# Designing a minibinder against Interleukin-1

The target is Interleukin-1.

Target sequence: MEQHQLLRYPSHHLIRDSQQMVWILKGKSLIAVPFSDNVRPVSLAIIACRDTEFYSEGKGTPFYLGIKDQNLCLCCTEIQGIPTLQLQERNIMDLYWETKGQESFLFFSSEEGSTFVFQSVSCPGWFIATSSVVGQPVTLTKERGTTENTNFYLDGEN

Starting binder: MSLIEFAKEIMLDRQKEKVMKATDEELEKQATRFYFFLKAEGLLEGFMKNLIGEELYRRLEAAGATKEMIAEVKEFLKELREELRAEQ

Co-folded model of the target and the binder:
């Protein structure tokens, strides 16, 4: 492939957890609910960070994660010393074009079988998770292999 | 623009000072990071074929010789470092 400059575009995905719940946007919160004809799941926008400093063997690909057609990106923010998943008003392509990778907006993604796992770059050991209880927020957890789901299916949309 | 020239532009856009001032040991770390960046972007095969040729790439790939491929990336960065220093 020959180009003057490598131009990347976000890929878009329907995200589902191990209980087949999808994500919906409610205000500025992501909520996991069962899929049905009455549910309008978000389209997750994903683009790899261009800052090579975040690439290494074994940690997975550093991605920015956003909500398609919204100016919202997933971010790990410490609230009272606890890493917390938030949606912040940011353009995902503005993050992508920043010279330095914006750590709080980056998540290492790695494959486990046919699923993906997302670990916060800024808060190592904290993973994007959903509850087994319907209608709960998408969160961060430091404990994998508990009652929360940290493995996700990504279905391509565009 | 060739894939090699594009890779040079990526490095120069973000890492020029680090490459130009790097010791050989520091360049090995940069080469490792760049290797995994190229792999994650789906550019590694094309880059390596252009850098070292298809025959050598196929042999290294078949052997799982990641260290040897990183060493080739380091040589690419060494050449870039010398080009940058010569321009200063």
């Amino acid at each position: 492939m020959e180009q003057h400059q490598l131009l990347r575009y976000p890929s878009h995905h329907l995200i589902r957890d191990s209980q087949q719940m999808v994500w919906i946007l409610k205000g500025k919160s992501l909520i996991a609910v069962p899929f049905s004809d009455n549910v309008r799941p978000v389209s997750l926008a994903i683009i790899a960070c261009r800052d090579t400093e975040f690439y290494s063997e074994g940690k997975g690909t550093p991605f920015y994660l956003g909500i398609k057609d919204q100016n919202l990106c997933l971010c790990c923010t410490e609230i009272q010393g606890i890493p917390t998943l938030q949606l912040q008003e940011r353009n995902i392509m503005d993050l992508y074009w920043e010279t330095k990778g914006q750590e709080s907006f980056l998540f290492f993604s790695s494959e486990e079988g046919s699923t993906f796992v997302f670990q916060s770059v800024s808060c190592p050991g904290w993973f994007i998770a959903t509850s087994s209880v319907v209608g709960q927020p998408v969160t961060l957890t430091k404990e994998r292999g508990t009652t929360e789901n940290t493995n996700f299916y990504l279905d391509g949309e565009n | 623009m060739s894939l090699i020239e594009f890779a040079k532009e990526i490095m120069l856009d973000r890492q020029k000072e680090k490459v130009m001032k790097a010791t050989d040991e520091e360049l090995e770390k940069q080469a490792t990071r760049f290797y995994f960046f190229l792999k994650a972007e789906g550019l590694l095969e094309g880059f390596m074929k252009n850098l070292i040729g298809e025959e050598l790439y196929r042999r290294l790939e078949a052997a799982g010789a990641t260290k040897e491929m990183i060493a080739e990336v380091k040589e690419f960065l060494k050449e870039l470092r010398e080009e940058l220093r010569a321009e200063q």

Every structure and outcome here comes from prediction, with no affinity actually measured.

## Step 1: Positions 1 and 40

The starting design is our template, and it has no reliable pose from which to read contacts. How do M to L at position 1 and A to I at position 40 affect predicted binding?

Result: Negatively, most likely. The pose stays uncertain, and neither change can be blamed alone.

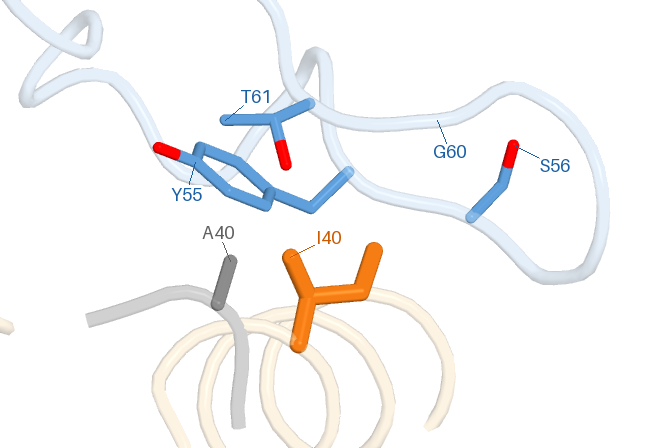
A to I at position 40 near target Y55 and G60, with the old side chain gray, the new one orange and target residues blue. The close-ups each come from a single predicted structure, whose polar contacts are dashed; the text goes by what most predictions agree on, which may be fewer bonds.

## Step 2: Position 50

Suppose we change N to S at position 50, in helix 4 of the same unsettled template. Is the binder expected to be poorer?

Result: No, about as good as before. The serine finds no consistent target contact, and the template keeps N50.

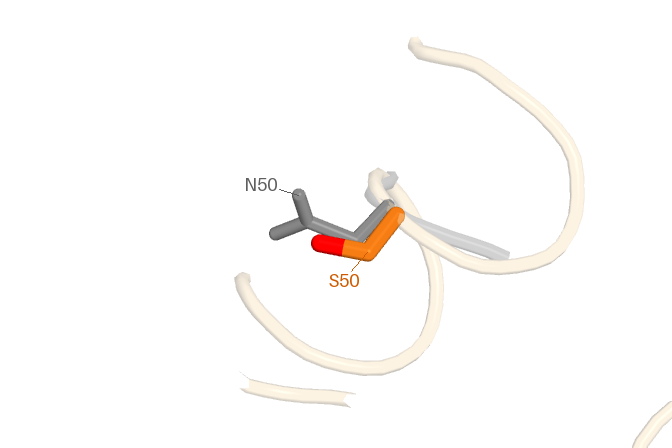
N to S at position 50, with no target residue close enough to draw.

## Step 3: Position 14

R14, in the binder's helix 2, also has no dependable contacts. What's the verdict on R to S at position 14?

Result: Favorable, with stronger predicted binding, so this becomes the template. S14 hydrogen-bonds to the backbone of target T99. A small polar residue may fit against this loop more easily than a long arginine.

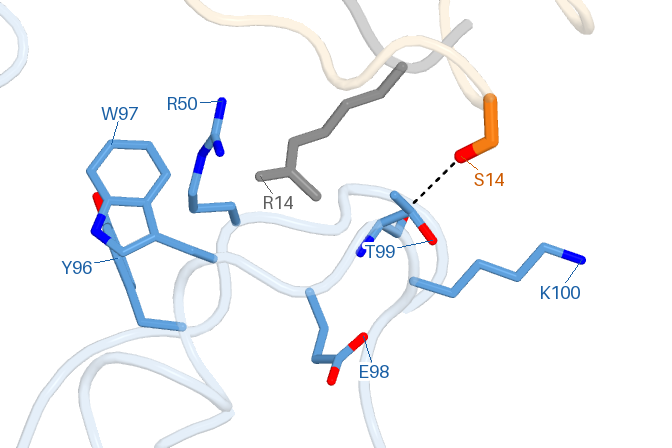
R to S at position 14 near target R50, T99 and K100.

## Step 4: Position 40

The binder's A40, in helix 3, rests against target Y55. What impact does A to M at position 40 have on modelled binding?

Result: Negative, most likely. Methionine keeps Y55 and reaches target G60, but its bulk may crowd a spot that alanine already fills. A40 stays.

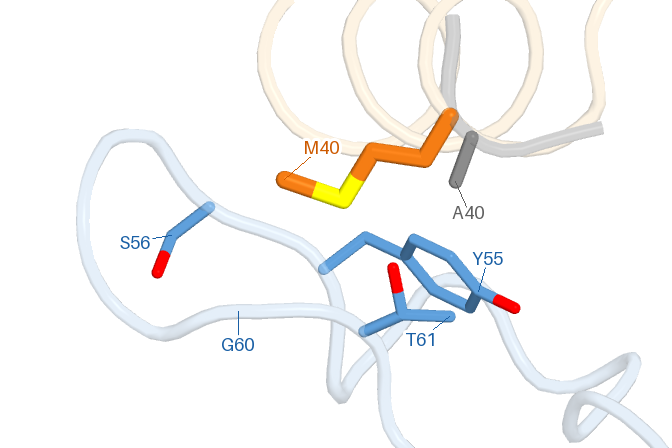
A to M at position 40 near target Y55 and G60.

## Step 5: Position 15

Q15, in the binder's helix 2, hydrogen-bonds to target D51 and lies against T52. Would Q to E at position 15 weaken predicted binding?

Result: Yes, and the pose becomes unreliable. Glutamate probably suffers from bringing negative charge close to the target's acidic D51 and E53. Q15 stays.

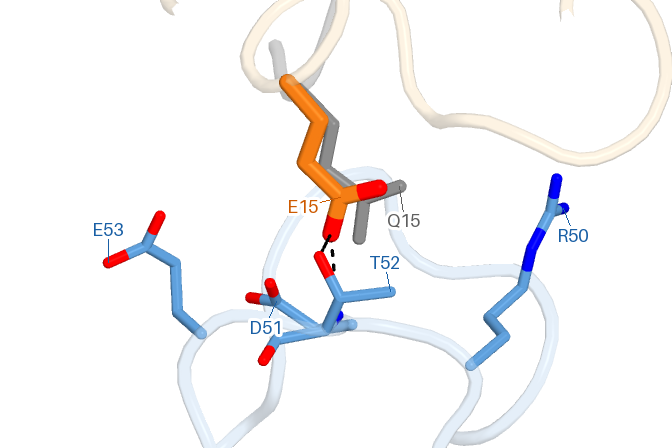
Q to E at position 15 near target D51, T52 and E53.

## Step 6: Position 37

F37, in the binder's helix 3, presses against target R50, T52 and Y55. What's the verdict on F to H at position 37?

Result: Favorable. Computed binding strengthens, and H37 joins the template. It touches T52 and Y55 in a shifted pose. Binder L12 gains target T99 and binder R33 gains Y55, while binder M1 leaves target Q3 and binder Q15 loses its bond to D51. A smaller, more polar ring may better suit this partly polar patch.

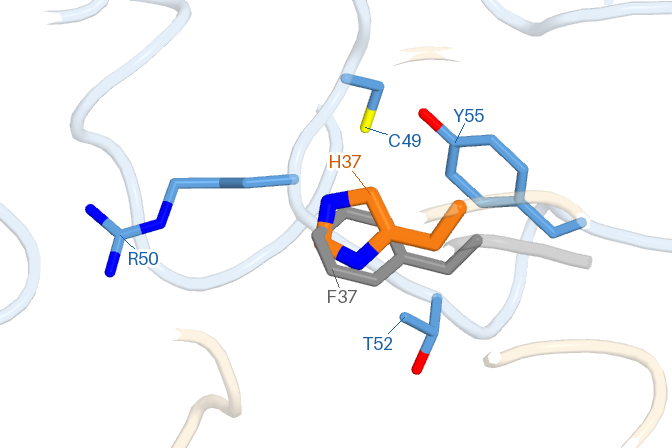
F to H at position 37 near target R50, T52 and Y55.

## Step 7: Positions 29 and 46

Neither K29 in the binder's helix 3 nor G46 in helix 4 holds a lasting target contact. How do K to E at position 29 and G to E at position 46 affect predicted binding?

Result: Positively, most likely, and both carry forward. E29 stays off the target, while E46 touches target M1 and hydrogen-bonds to Q5. Binder M1, L3 and F6 also engage target M1, though binder R33 loses a salt bridge with E53. Anchoring the target's N-terminus is a plausible benefit, but the two changes cannot be credited separately.

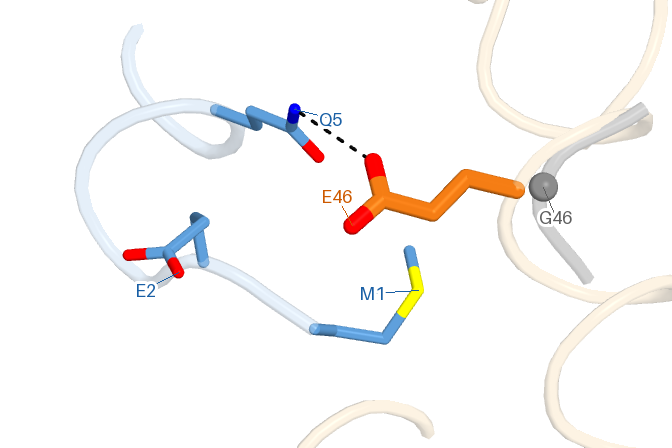
G to E at position 46 near target M1, E2 and Q5.

## Step 8: Positions 33 and 50

Binder R33, in helix 3, lies along target T52, E53 and Y55 and hydrogen-bonds to their backbone. Binder N50 only grazes target M1. Suppose we change R to H at position 33 and N to V at position 50. Is a poorer binder predicted?

Result: Yes, a much poorer one, with no trustworthy pose. Histidine may be too short to reach that backbone, although valine could share the blame. Both changes are dropped.

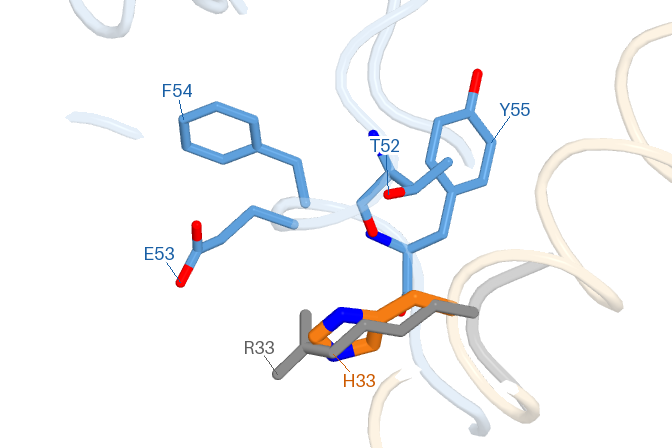
R to H at position 33 near target T52, E53 and Y55.

## Step 9: Position 3

L3, in the binder's helix 1, leans on target M1. What's the verdict on L to F at position 3?

Result: Unfavorable, with weaker predicted binding. F3 has no steady contact, and binder F6 loses target L6. The rigid ring may fit poorly here, and L3 stays.

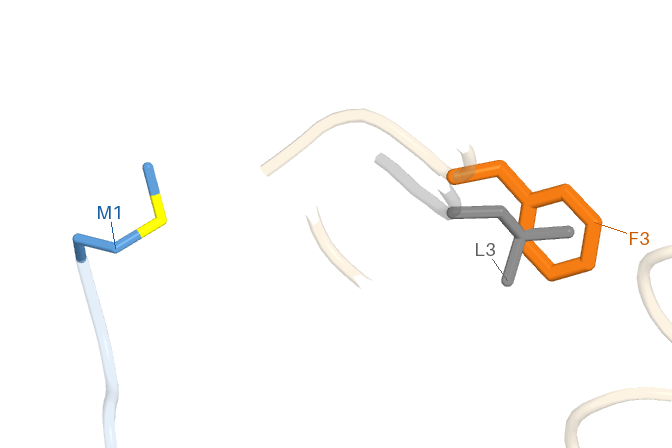
L to F at position 3 near target M1.

## Step 10: Position 3

Binder L3 still sits against target M1. What impact does L to V at position 3 have on modelled binding?

Result: Negligible, most likely, so the template is unchanged. Valine also loses M1, binder F6 again loses L6, and binder E41 loses some contact with target R8. Lost contacts alone therefore don't explain why phenylalanine fares worse.

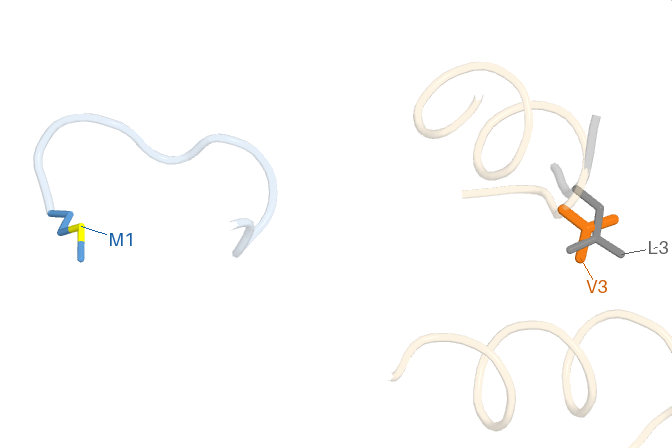
L to V at position 3 near target M1.

## Step 11: Position 41

E41, in the binder's helix 3, touches target R8, with both a salt bridge and a backbone hydrogen bond, and also hydrogen-bonds to Y96. Would E to L at position 41 weaken predicted binding?

Result: Yes, greatly. Leucine keeps the R8 packing and backbone bond but cannot form the salt bridge or the Y96 bond. Those polar links seem to outweigh new contacts from binder I10 to target L6 and binder Q15 to T52. E41 stays.

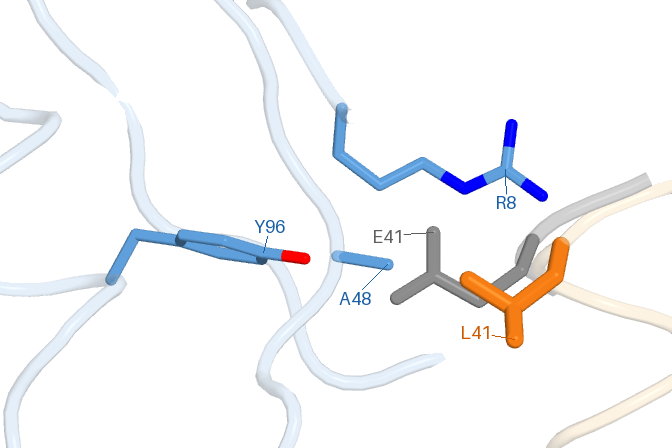
E to L at position 41 near target R8, A48 and Y96.

## Step 12: Positions 3 and 10

In the binder's helix 1, L3 touches target M1 and I10 just brushes target R50. What's the verdict on L to M at position 3 with I to H at position 10?

Result: Unfavorable. Computed binding weakens, and neither change is kept. Both new residues lack steady contacts, and binder L12 loses target D51. Either change could be responsible.

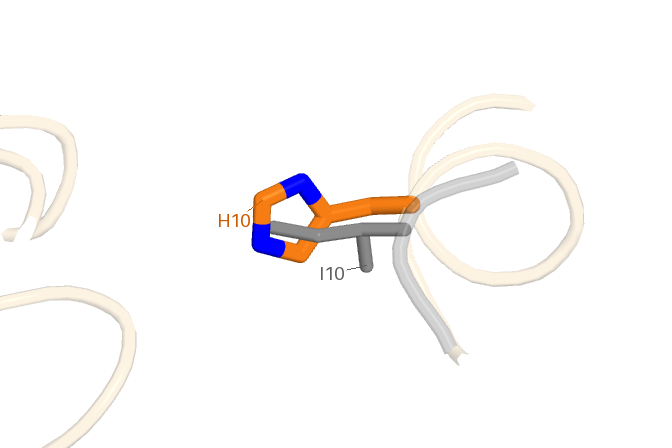
I to H at position 10, with no target residue close enough to draw.

## Step 13: Position 12

L12, in a binder loop, nestles against target R50, D51 and T99. How does L to V at position 12 affect predicted binding?

Result: Very negatively, most likely, so L12 stays. Valine keeps R50 and T99 but misses D51. Further off, backbone bonds from binder M1 to target M1 and binder E41 to R8 disappear, as does binder F6's contact with L6. Leucine's extra reach may help seat the whole binder.

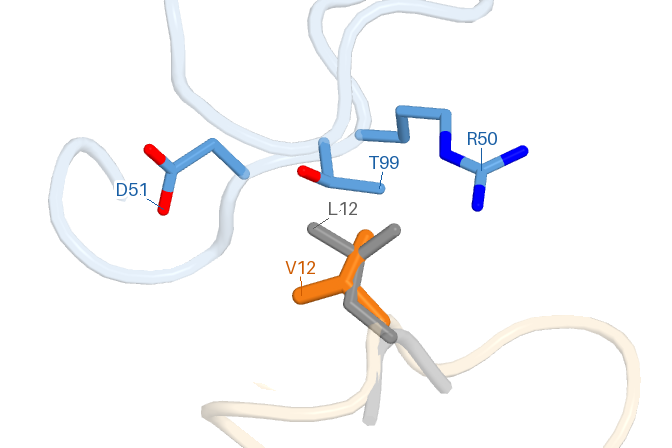
L to V at position 12 near target R50, D51 and T99.

## Step 14: Position 40

Binder A40 remains against target Y55. Suppose we change A to Y at position 40. Is the binder expected to be poorer?

Result: Yes, far poorer, and the pose is no longer dependable. As with methionine, there seems to be too little room. A40 stays.

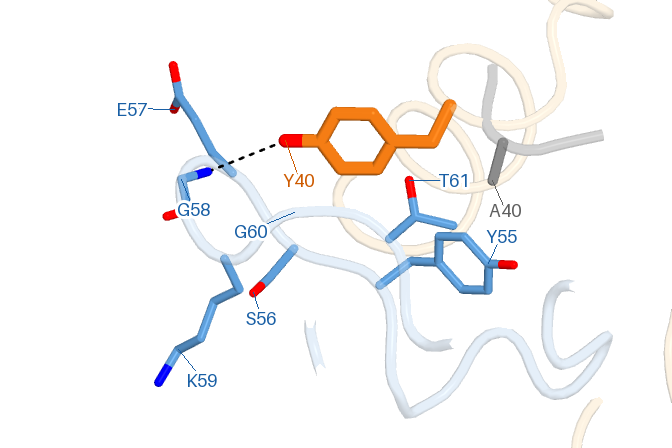
A to Y at position 40 near target Y55, S56, G60 and T61.

## Step 15: Position 33

Binder R33 still packs along target T52, E53 and Y55, bonding to the backbone of each. What's the verdict on R to K at position 33?

Result: Favorable, with stronger predicted binding, and K33 enters the template. Lysine touches T52 and Y55 and bonds to the backbone of E53 and Y55. Its slimmer charged tip may fit better, but the contacts don't explain the gain.

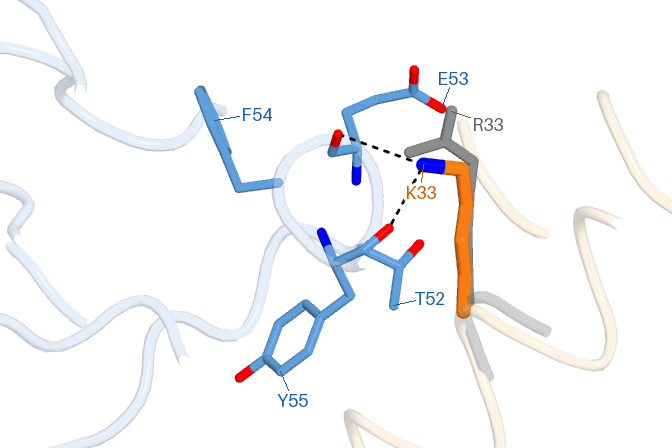
R to K at position 33 near target T52, E53 and Y55.

## Step 16: Positions 30 and 43

Binder Q30, in helix 3, has no stable contact, while L43, in helix 4, touches target Q5. What impact do Q to F at position 30 and L to F at position 43 have on modelled binding?

Result: Positive, most likely, and both are kept. F30 covers target T52, and F43 spans Q5 and R8. Binder F34 gains T52, binder F36 gains Y55 and binder Q15 regains its D51 bond, though binder K33 leaves T52. The rings probably bury more surface, with each one's share unknown.

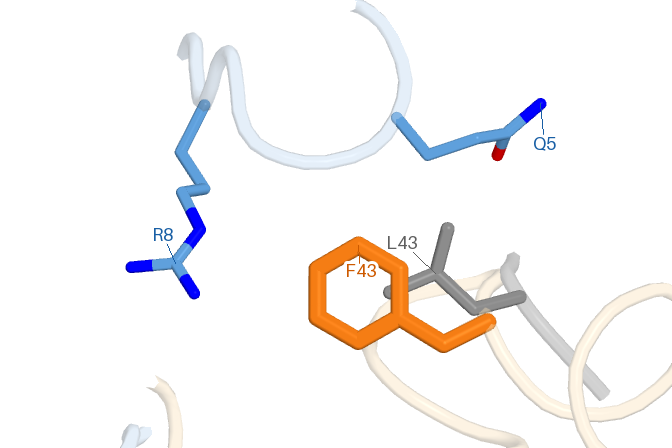
L to F at position 43 near target Q5 and R8.

## What this target wants

Step 16 gives the best design, with a confidently modelled interface and far better predicted binding than the start. It carries S14, E29, F30, K33, H37, F43 and E46.

Final binder: MSLIEFAKEIMLDSQKEKVMKATDEELEEFATKFYFHLKAEGFLEEFMKNLIGEELYRRLEAAGATKEMIAEVKEFLKELREELRAEQ

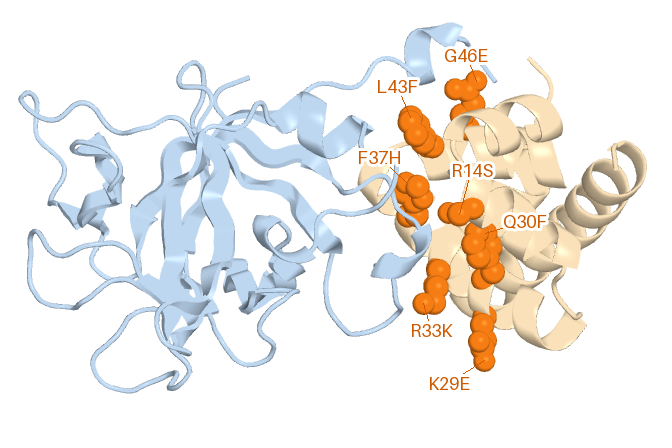
The final complex, with the target pale blue, the binder pale orange and side chains that differ from the start as orange spheres.

The predictions favor covering the target's loop and short helix from R50 to E57. On the binder, that means leucine at 12, neutral glutamine at 15, histidine at 37, lysine at 33 and small alanine at 40, supported by phenylalanines at 30, 34 and 36 and a salt bridge from K18 to target E53. Serine is favored over arginine at 14, although its T99 bond is absent from the final model.

The target's N-terminal stretch offers a second grip, met by the binder's hydrophobic M1, L3, F6, I10 and F43 and its polar E46 and N50. Nearby, the predictions favor glutamate at binder position 41, which ends up bonded to target Y96.

They argue against bulk at binder position 40, negative charge at 15, valine at 12, leucine at 41 and phenylalanine at 3.